Mutations in a minibinder against a HicB-like antitoxin

The target is a bacterial HicB-like antitoxin of toxin-antitoxin system domain-containing protein.

Target sequence: MLFIYPAIFHKENNSYWVEFPDLEGCQTYGDTLNETMEYAQEALAAYLLTLLEQNLTLAQPSDISSISHSSDSFATLVTCDINQYKDTKAVKKTLTIPAWLNERALAMNINFSQVLQEALLTKIQTK

Starting binder sequence: SREEVERLKAERMRKHDGIEADYKVDMANRGGKKSRKEIILHNARRRVAALVEYEAKLAAALQ

Predicted complex (target, then binder):
């Protein structure tokens, strides 16, 4: 599941720190731009996963054009995939679907668990 | 009351500073017992917990 949120990168001396305006407390830092972006993606994923695990509301991402920042900082979009932090504890669910749908999905090599998880996460986020 | 709200804001700032200080120490020592991903996840959990606690206290103070 791919998520995208705007972030503000602040340059301080030879390092960076990052905050997410829509996600209070979601912050990180790095020594280079590349390192900081990597850490920002990981921090975003960990923060969102924690919110989901605790049944907390995911704030909708702001339009990046509405983000104000100082001249010593810049706004950019950060993406993440929370699957890298997935809890290993899985729960089995027994479901029934129409046979024609099952056969078609199998013919397309669809991952049923992944599709179900993405649909559930989308439903939770749009609520 | 306004005084309670300001006290809660000050408490939140102290917690934030402590969490950030611990995170910097952990990241400086990454590769020991904890990987970067474990440190980042632990830090995220602390920050969310602090936010939830603050919001609950603020809501109670505004009733």
């Amino acid at each position: 599941m791919l998520f995208i949120y705007p972030a503000i990168f602040h340059k301080e001396n030879n390092s960076y720190w990052v905050e997410f305006p829509d996600l209070e407390g979601c912050q990180t830092y790095g020594d280079t731009l590349n390192e900081t972006m990597e850490y920002a993606q990981e921090a975003l994923a960990a923060y969102l996963l924690t919110l989901l695990e605790q049944n907390l509301t995911l704030a909708q991402p702001s339009d990046i054009s509405s983000i104000s920042h100082s001249s010593d900082s810049f706004a950019t979009l950060v993406t993440c995939d929370i699957n890298q932090y997935k809890d290993t504890k899985a729960v089995k669910k027994t479901l029934t679907i129409p046979a024609w749908l099952n056969e078609r999905a199998l013919a397309m090599n669809i991952n049923f668990s992944q599709v179900l998880q993405e649909a559930l996460l989308t439903k939770i986020q749009t609520k | 009351s306004r005084e309670e709200v300001e006290r809660l804001k000050a408490e939140r700032m102290r917690k934030h500073d402590g969490i950030e200080a611990d995170y910097k120490v952990d990241m400086a020592n990454r590769g020991g017992k904890k990987s970067r991903k474990e440190i980042i996840l632990h830090n995220a959990r602390r920050r969310v917990a602090a936010l939830v606690e603050y919001e609950a206290k603020l809501a109670a103070a505004l009733q």

Every structure and outcome here is a model's prediction, not an experimental measurement.

The first variant makes Lys24Phe and Met27Leu in the binder's first helix and Val48Thr in its second. Lys24 rests on target Tyr29, Met27 on target Tyr39, and Val48 on target Tyr47, Thr50 and Leu51. Predicted binding is much weaker. Leu27 leaves target Tyr39, Thr48 leaves target Tyr47, and binder Tyr23 loses its hydrogen bond to target Thr28. Disturbed packing on the target's tyrosines probably contributes.

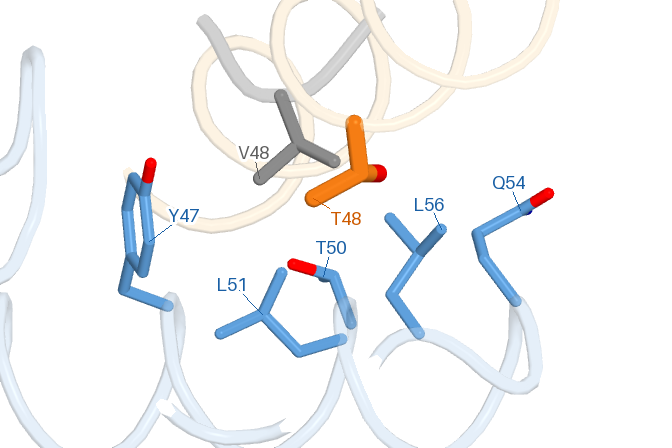
Val48Thr beside target Tyr47, Thr50 and Leu51, with the old side chain gray, the new one orange and target residues blue. Here and below, any dashes link polar atoms that lie close in one sampled model; the text goes by what most predictions agree on, which may be fewer bonds.

Arg30Tyr and Val48Gln change that same valine and a loop arginine, which forms a salt bridge with target Glu35 and a hydrogen bond with target Tyr39. This variant is far less likely to bind, by the model, and cannot be placed reliably. A polar amide may suit the valine's largely nonpolar surroundings poorly.

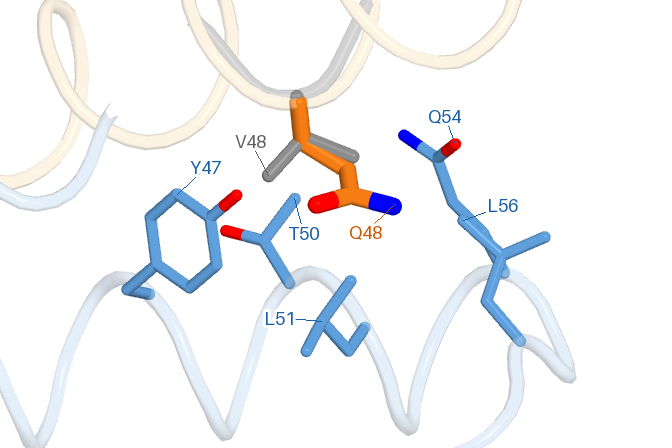
Val48Gln, overlaid on the earlier design's pose, near target Tyr47, Thr50 and Leu51.

His16Leu and Arg47Gln replace a histidine that grazes target Gln27 and an arginine that packs against target Gly25 and hydrogen-bonds to its backbone. The predicted effect is negative. Gln47 keeps the arginine's interactions and Leu16 gives up only a marginal one, so the contacts do not explain the decline.

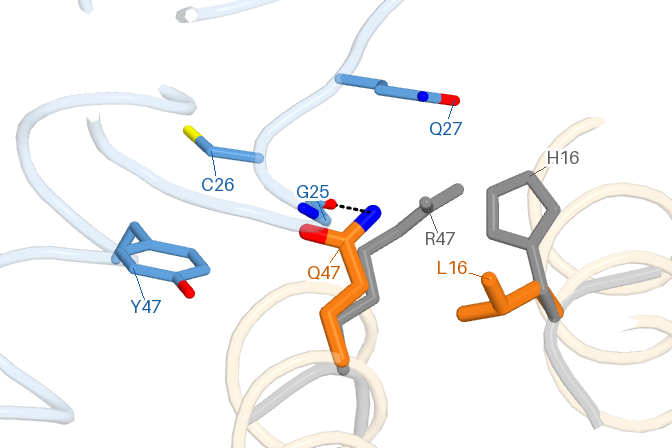
Arg47Gln and His16Leu near target Gly25 and Gln27.

Glu20Asn, Ile40Val, Val48Met and Leu51Phe come together. Besides Val48, they alter Glu20, which brushes target Gln27, Ile40, which lies on target Glu42 and Ala43, and binder Leu51, which meets target Glu24. The result is a much poorer predicted binder. With no dependable pose, the cause is unclear, though methionine may fit badly where compact valine sits.

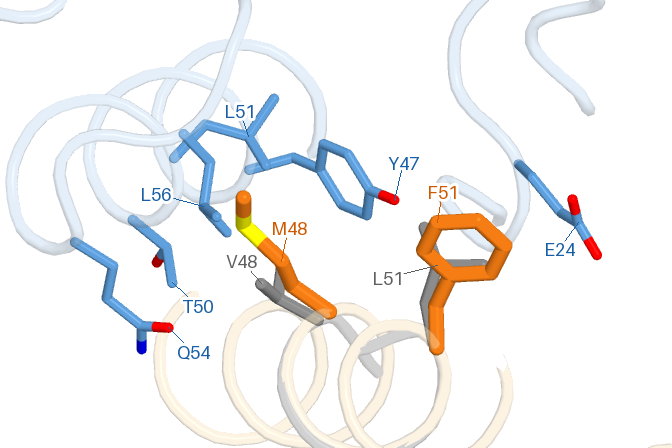
Val48Met and Leu51Phe, overlaid on the earlier design's pose, near target Glu24, Tyr47 and Thr50.

Tyr23Thr and Ala44Leu alter both helices. Tyr23 lies against target Thr28 and Tyr29, hydrogen-bonding to the former, while Ala44 sits against target Ala46. The modelled interface deteriorates sharply, leaving no reliable placement. Losing the ring, crowding the alanine's site, or both could be responsible.

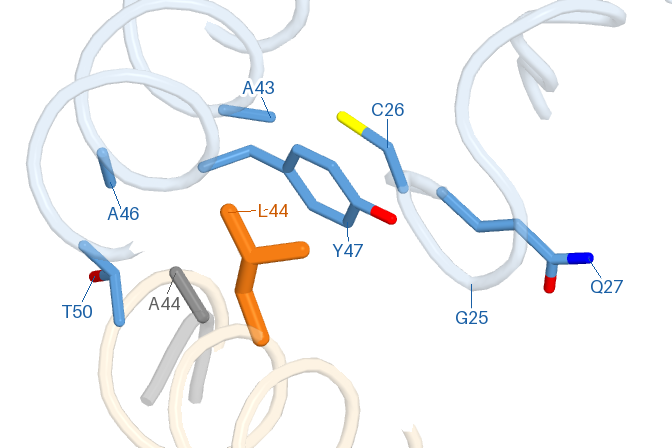
Ala44Leu among target Cys26, Ala46 and Tyr47.

Lys37Phe is paired with Arg47Gln, both in the second helix, where the lysine touches target Tyr85 and the arginine target Gly25. Predicted binding is stronger, and this becomes the best design so far. Phe37 spreads across target Glu42, Ala46 and Tyr85, while Gln47 stays on target Gly25. The ring's broader packing is a plausible reason, although neither mutation is tested alone.

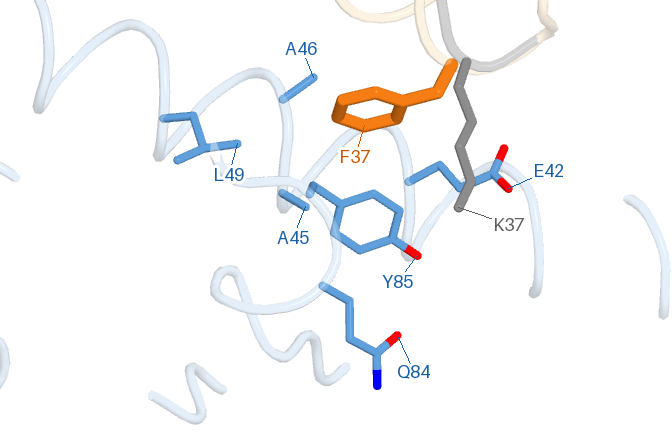
Lys37Phe beside target Glu42, Ala46 and Tyr85.

On that background come Glu20Gln, Phe37Tyr, Ile40Leu and Leu51Met, changing the new phenylalanine and the residues facing target Gln27, Glu42, Ala43 and Glu24. The variant is a poorer predicted binder. Leu40 keeps the isoleucine's contacts, but Tyr37 loses target Glu42 and Met51 only skims target Glu24, suggesting looser packing.

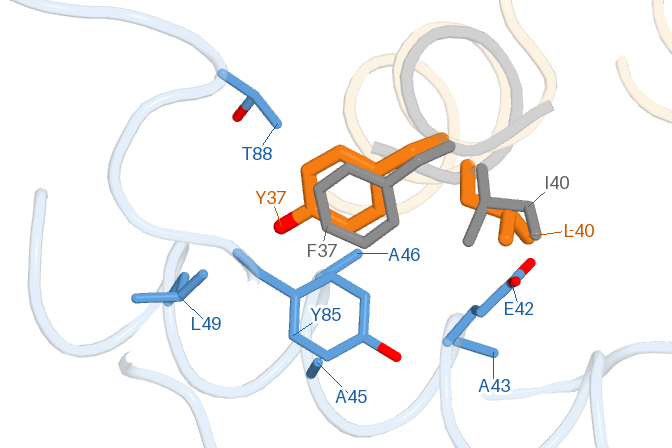
Phe37Tyr and Ile40Leu near target Glu42, Ala43, Ala46 and Tyr85.

Another variant combines Lys24Trp, Arg30Tyr, Arg45Asn and Leu51Arg. The original residues touch target Tyr29, Tyr39, Thr50 and Glu24 respectively, and Arg45 also forms a salt bridge with target Glu53. By the model, binding is far less likely. No trustworthy pose emerges, so the removal of that charge pair is only one possible cause.

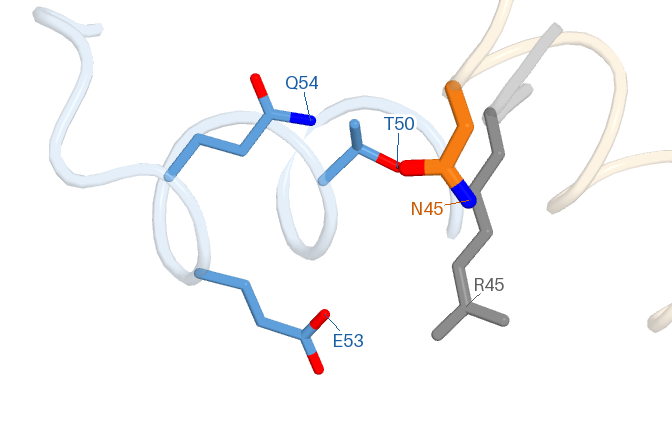
Arg45Asn beside target Thr50, Glu53 and Gln54.

Arg12Ala, Lys24Arg and Leu51Arg replace an arginine salt-bridged to target Glu24, the lysine on target Tyr29 and the leucine against target Glu24. Predicted binding is essentially unchanged, and the mutations are not kept. Ala12 loses contact, Arg24 makes a backbone hydrogen bond with target Tyr29, and Arg51 hydrogen-bonds to target Tyr47. Either the salt bridge matters little or the new bonds offset its loss.

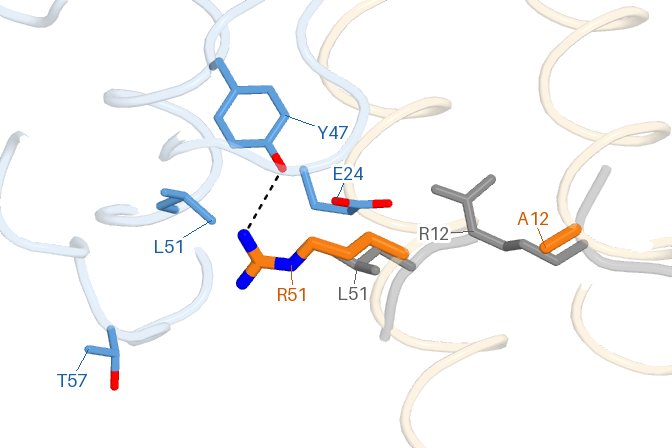
Leu51Arg and Arg12Ala near target Glu24 and Tyr47.

Arg12Tyr, Arg36Ser and Ile40Ala follow. Arg12 pairs with target Glu24, Arg36 pairs with target Glu38 and Glu42 while leaning on target Tyr39, and Ile40 covers target Glu42 and Ala43. The modelled interface improves, and all three are carried forward. Ser36 hydrogen-bonds to target Glu42, while Tyr12 and Ala40 make only light contact. Binder Tyr23 gains packing on target Thr28, and binder Ala44 on target Tyr47, so the smaller side chains may let the helices settle more snugly.

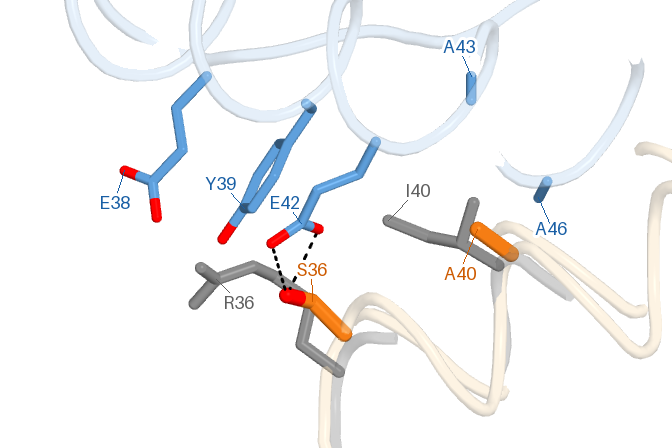
Arg36Ser and Ile40Ala facing target Glu38, Tyr39, Glu42 and Ala43.

The reversions Tyr12Arg and Ser36Arg accompany Lys24Arg and Ala44Glu. Tyr12 grazes target Glu24, Ser36 meets target Tyr39 and Glu42, Lys24 lies on target Tyr29, and Ala44 nestles against target Ala46 and Tyr47. The predicted effect is strongly negative. Arg36 regains its salt bridges, while Glu44 presses against target Cys26, Ala46 and Tyr47. Burying a larger, charged side chain there is a likely cost, consistent with the earlier variant containing Ala44Leu.

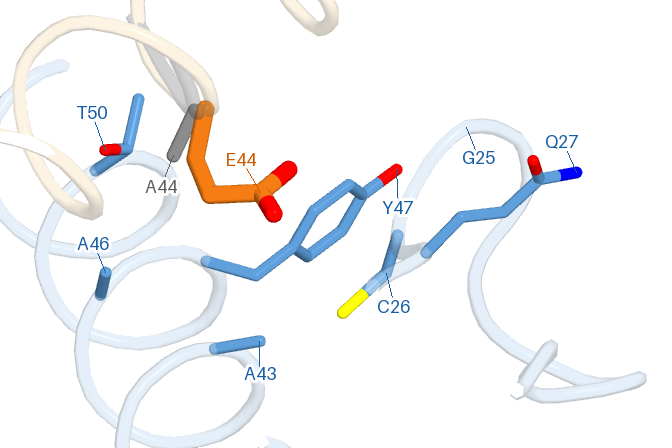
Ala44Glu among target Cys26, Ala46 and Tyr47.

Tyr12Gly, Tyr23Gln, Met27Gln and Leu41Tyr change residues that touch, in order, target Glu24, Thr28 with Tyr29, Tyr39, and Ala46. Predicted binding is far weaker. Tyr41 adds a hydrogen bond to target Glu53, but Gly12 has no steady contact, Gln23 loses target Thr28 and Gln27 loses target Tyr39. The new bond probably cannot make up for the first helix's lost packing.

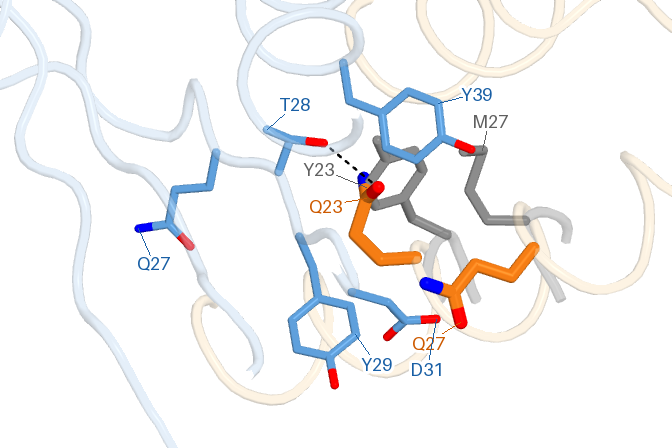
Tyr23Gln and Met27Gln near target Thr28, Tyr29 and Tyr39.

Ser36Arg and Phe37Leu replace the serine bonded to target Glu42 and the ring spanning target Glu42, Ala45, Ala46 and Tyr85. The modelled interface deteriorates. Arg36 again bridges to target Glu38 and Glu42, but Leu37 reaches only target Tyr85. Covering this patch appears to matter more than pairing those charges.

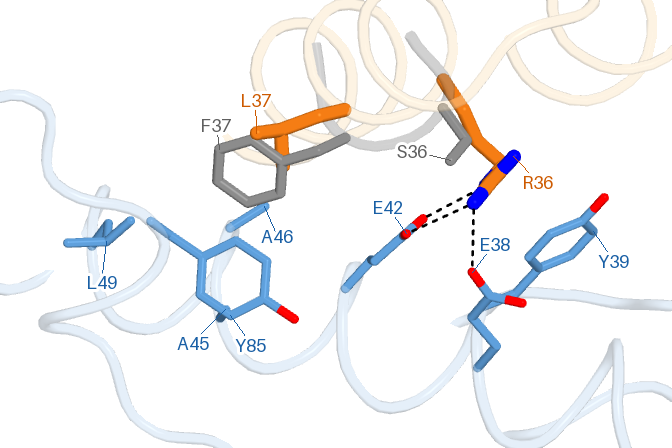
Ser36Arg and Phe37Leu near target Glu38, Glu42 and Tyr85.

His16Gln, Phe37Lys and Val48Ile alter the same ring, the histidine brushing target Gly25 and Gln27, and the valine on target Tyr47, Thr50 and Leu51. The model finds this variant less likely to bind. Ile48 preserves the valine's contacts and Gln16 remains marginal, whereas Lys37 misses target Ala45 and Ala46, which again suggests that the ring is useful.

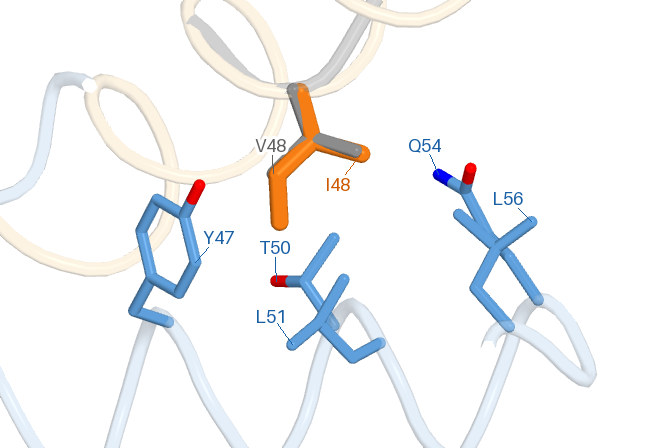
Val48Ile beside target Tyr47, Thr50 and Leu51.

His16Leu and Glu20Leu are combined with His42Lys and Glu55Gln. His16 lightly touches target Gly25 and Gln27, Glu20 grazes target Gln27, and binder His42 and Glu55 have no steady target contact. This is a better predicted binder, and all four mutations are kept. Leu16 packs against target Gly25, Leu20 lies on target Gln27 and Thr28, and binder Asn43 gains a hydrogen bond to the backbone of target Gln27. Lys42 and Gln55 stay out of contact. Nonpolar cover along the target's loop and strand probably helps. Since His16Leu also appears in an earlier, poorer variant, its value may depend on Leu20, a helical turn away.

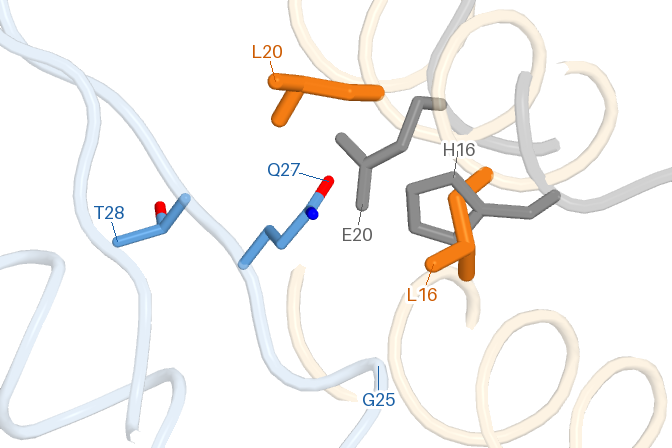
Glu20Leu and His16Leu along target Gly25, Gln27 and Thr28.

Lys24His, Asn43Trp and Arg45Phe replace the lysine on target Tyr29, the asparagine bonded to target Gln27 and the arginine paired with target Glu53. Predicted binding weakens greatly, and the model offers no reliable pose. The bulky rings may crowd the interface while removing useful polar bonds.

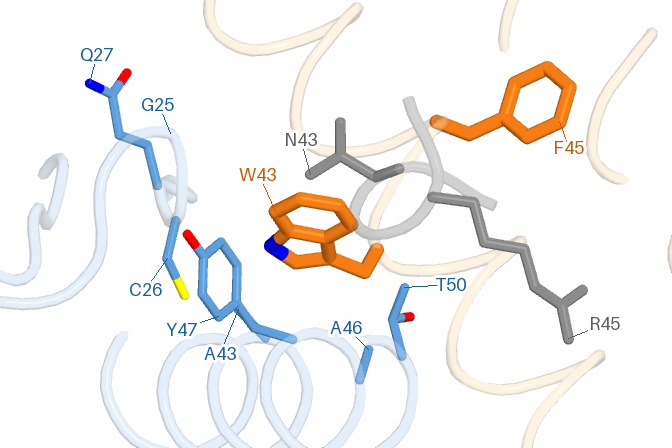
Asn43Trp and Arg45Phe near target Gln27, Ala46 and Thr50.

The best design overall carries Arg12Tyr, His16Leu, Glu20Leu, Arg36Ser, Lys37Phe, Ile40Ala, His42Lys, Arg47Gln and Glu55Gln. It is a far better predicted binder than the start, with a confidently modelled interface.

Final binder sequence: SREEVERLKAEYMRKLDGILADYKVDMANRGGKKSSFEIALKNARRQVAALVEYQAKLAAALQ

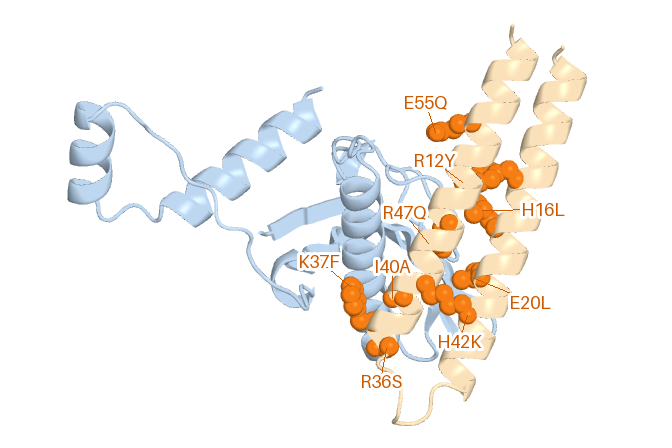
The whole final complex, with the target pale blue, the binder pale orange and side chains that differ from the start as orange spheres.

The predictions favor close packing with well-placed hydrogen bonds, though each preference is inferred from combined mutations. On the binder's first helix, they favor leucines at 16 and 20 along target Gly25 to Thr28, tyrosine at 23 on target Thr28 and Tyr29, and methionine at 27 on target Tyr39. On the second, they favor phenylalanine at 37 across target Ala45, Ala46 and Tyr85, small residues at 36, 40 and 44, and a compact nonpolar residue at 48. Amides at binder positions 43 and 47 bond to the target backbone at Gly25 and Gln27, and binder Arg45 pairs with target Glu53. The predictions argue against bulk or charge at binder position 44, polar residues at 48, removing the rings at 23 or 37, and trading packing for salt bridges at 36.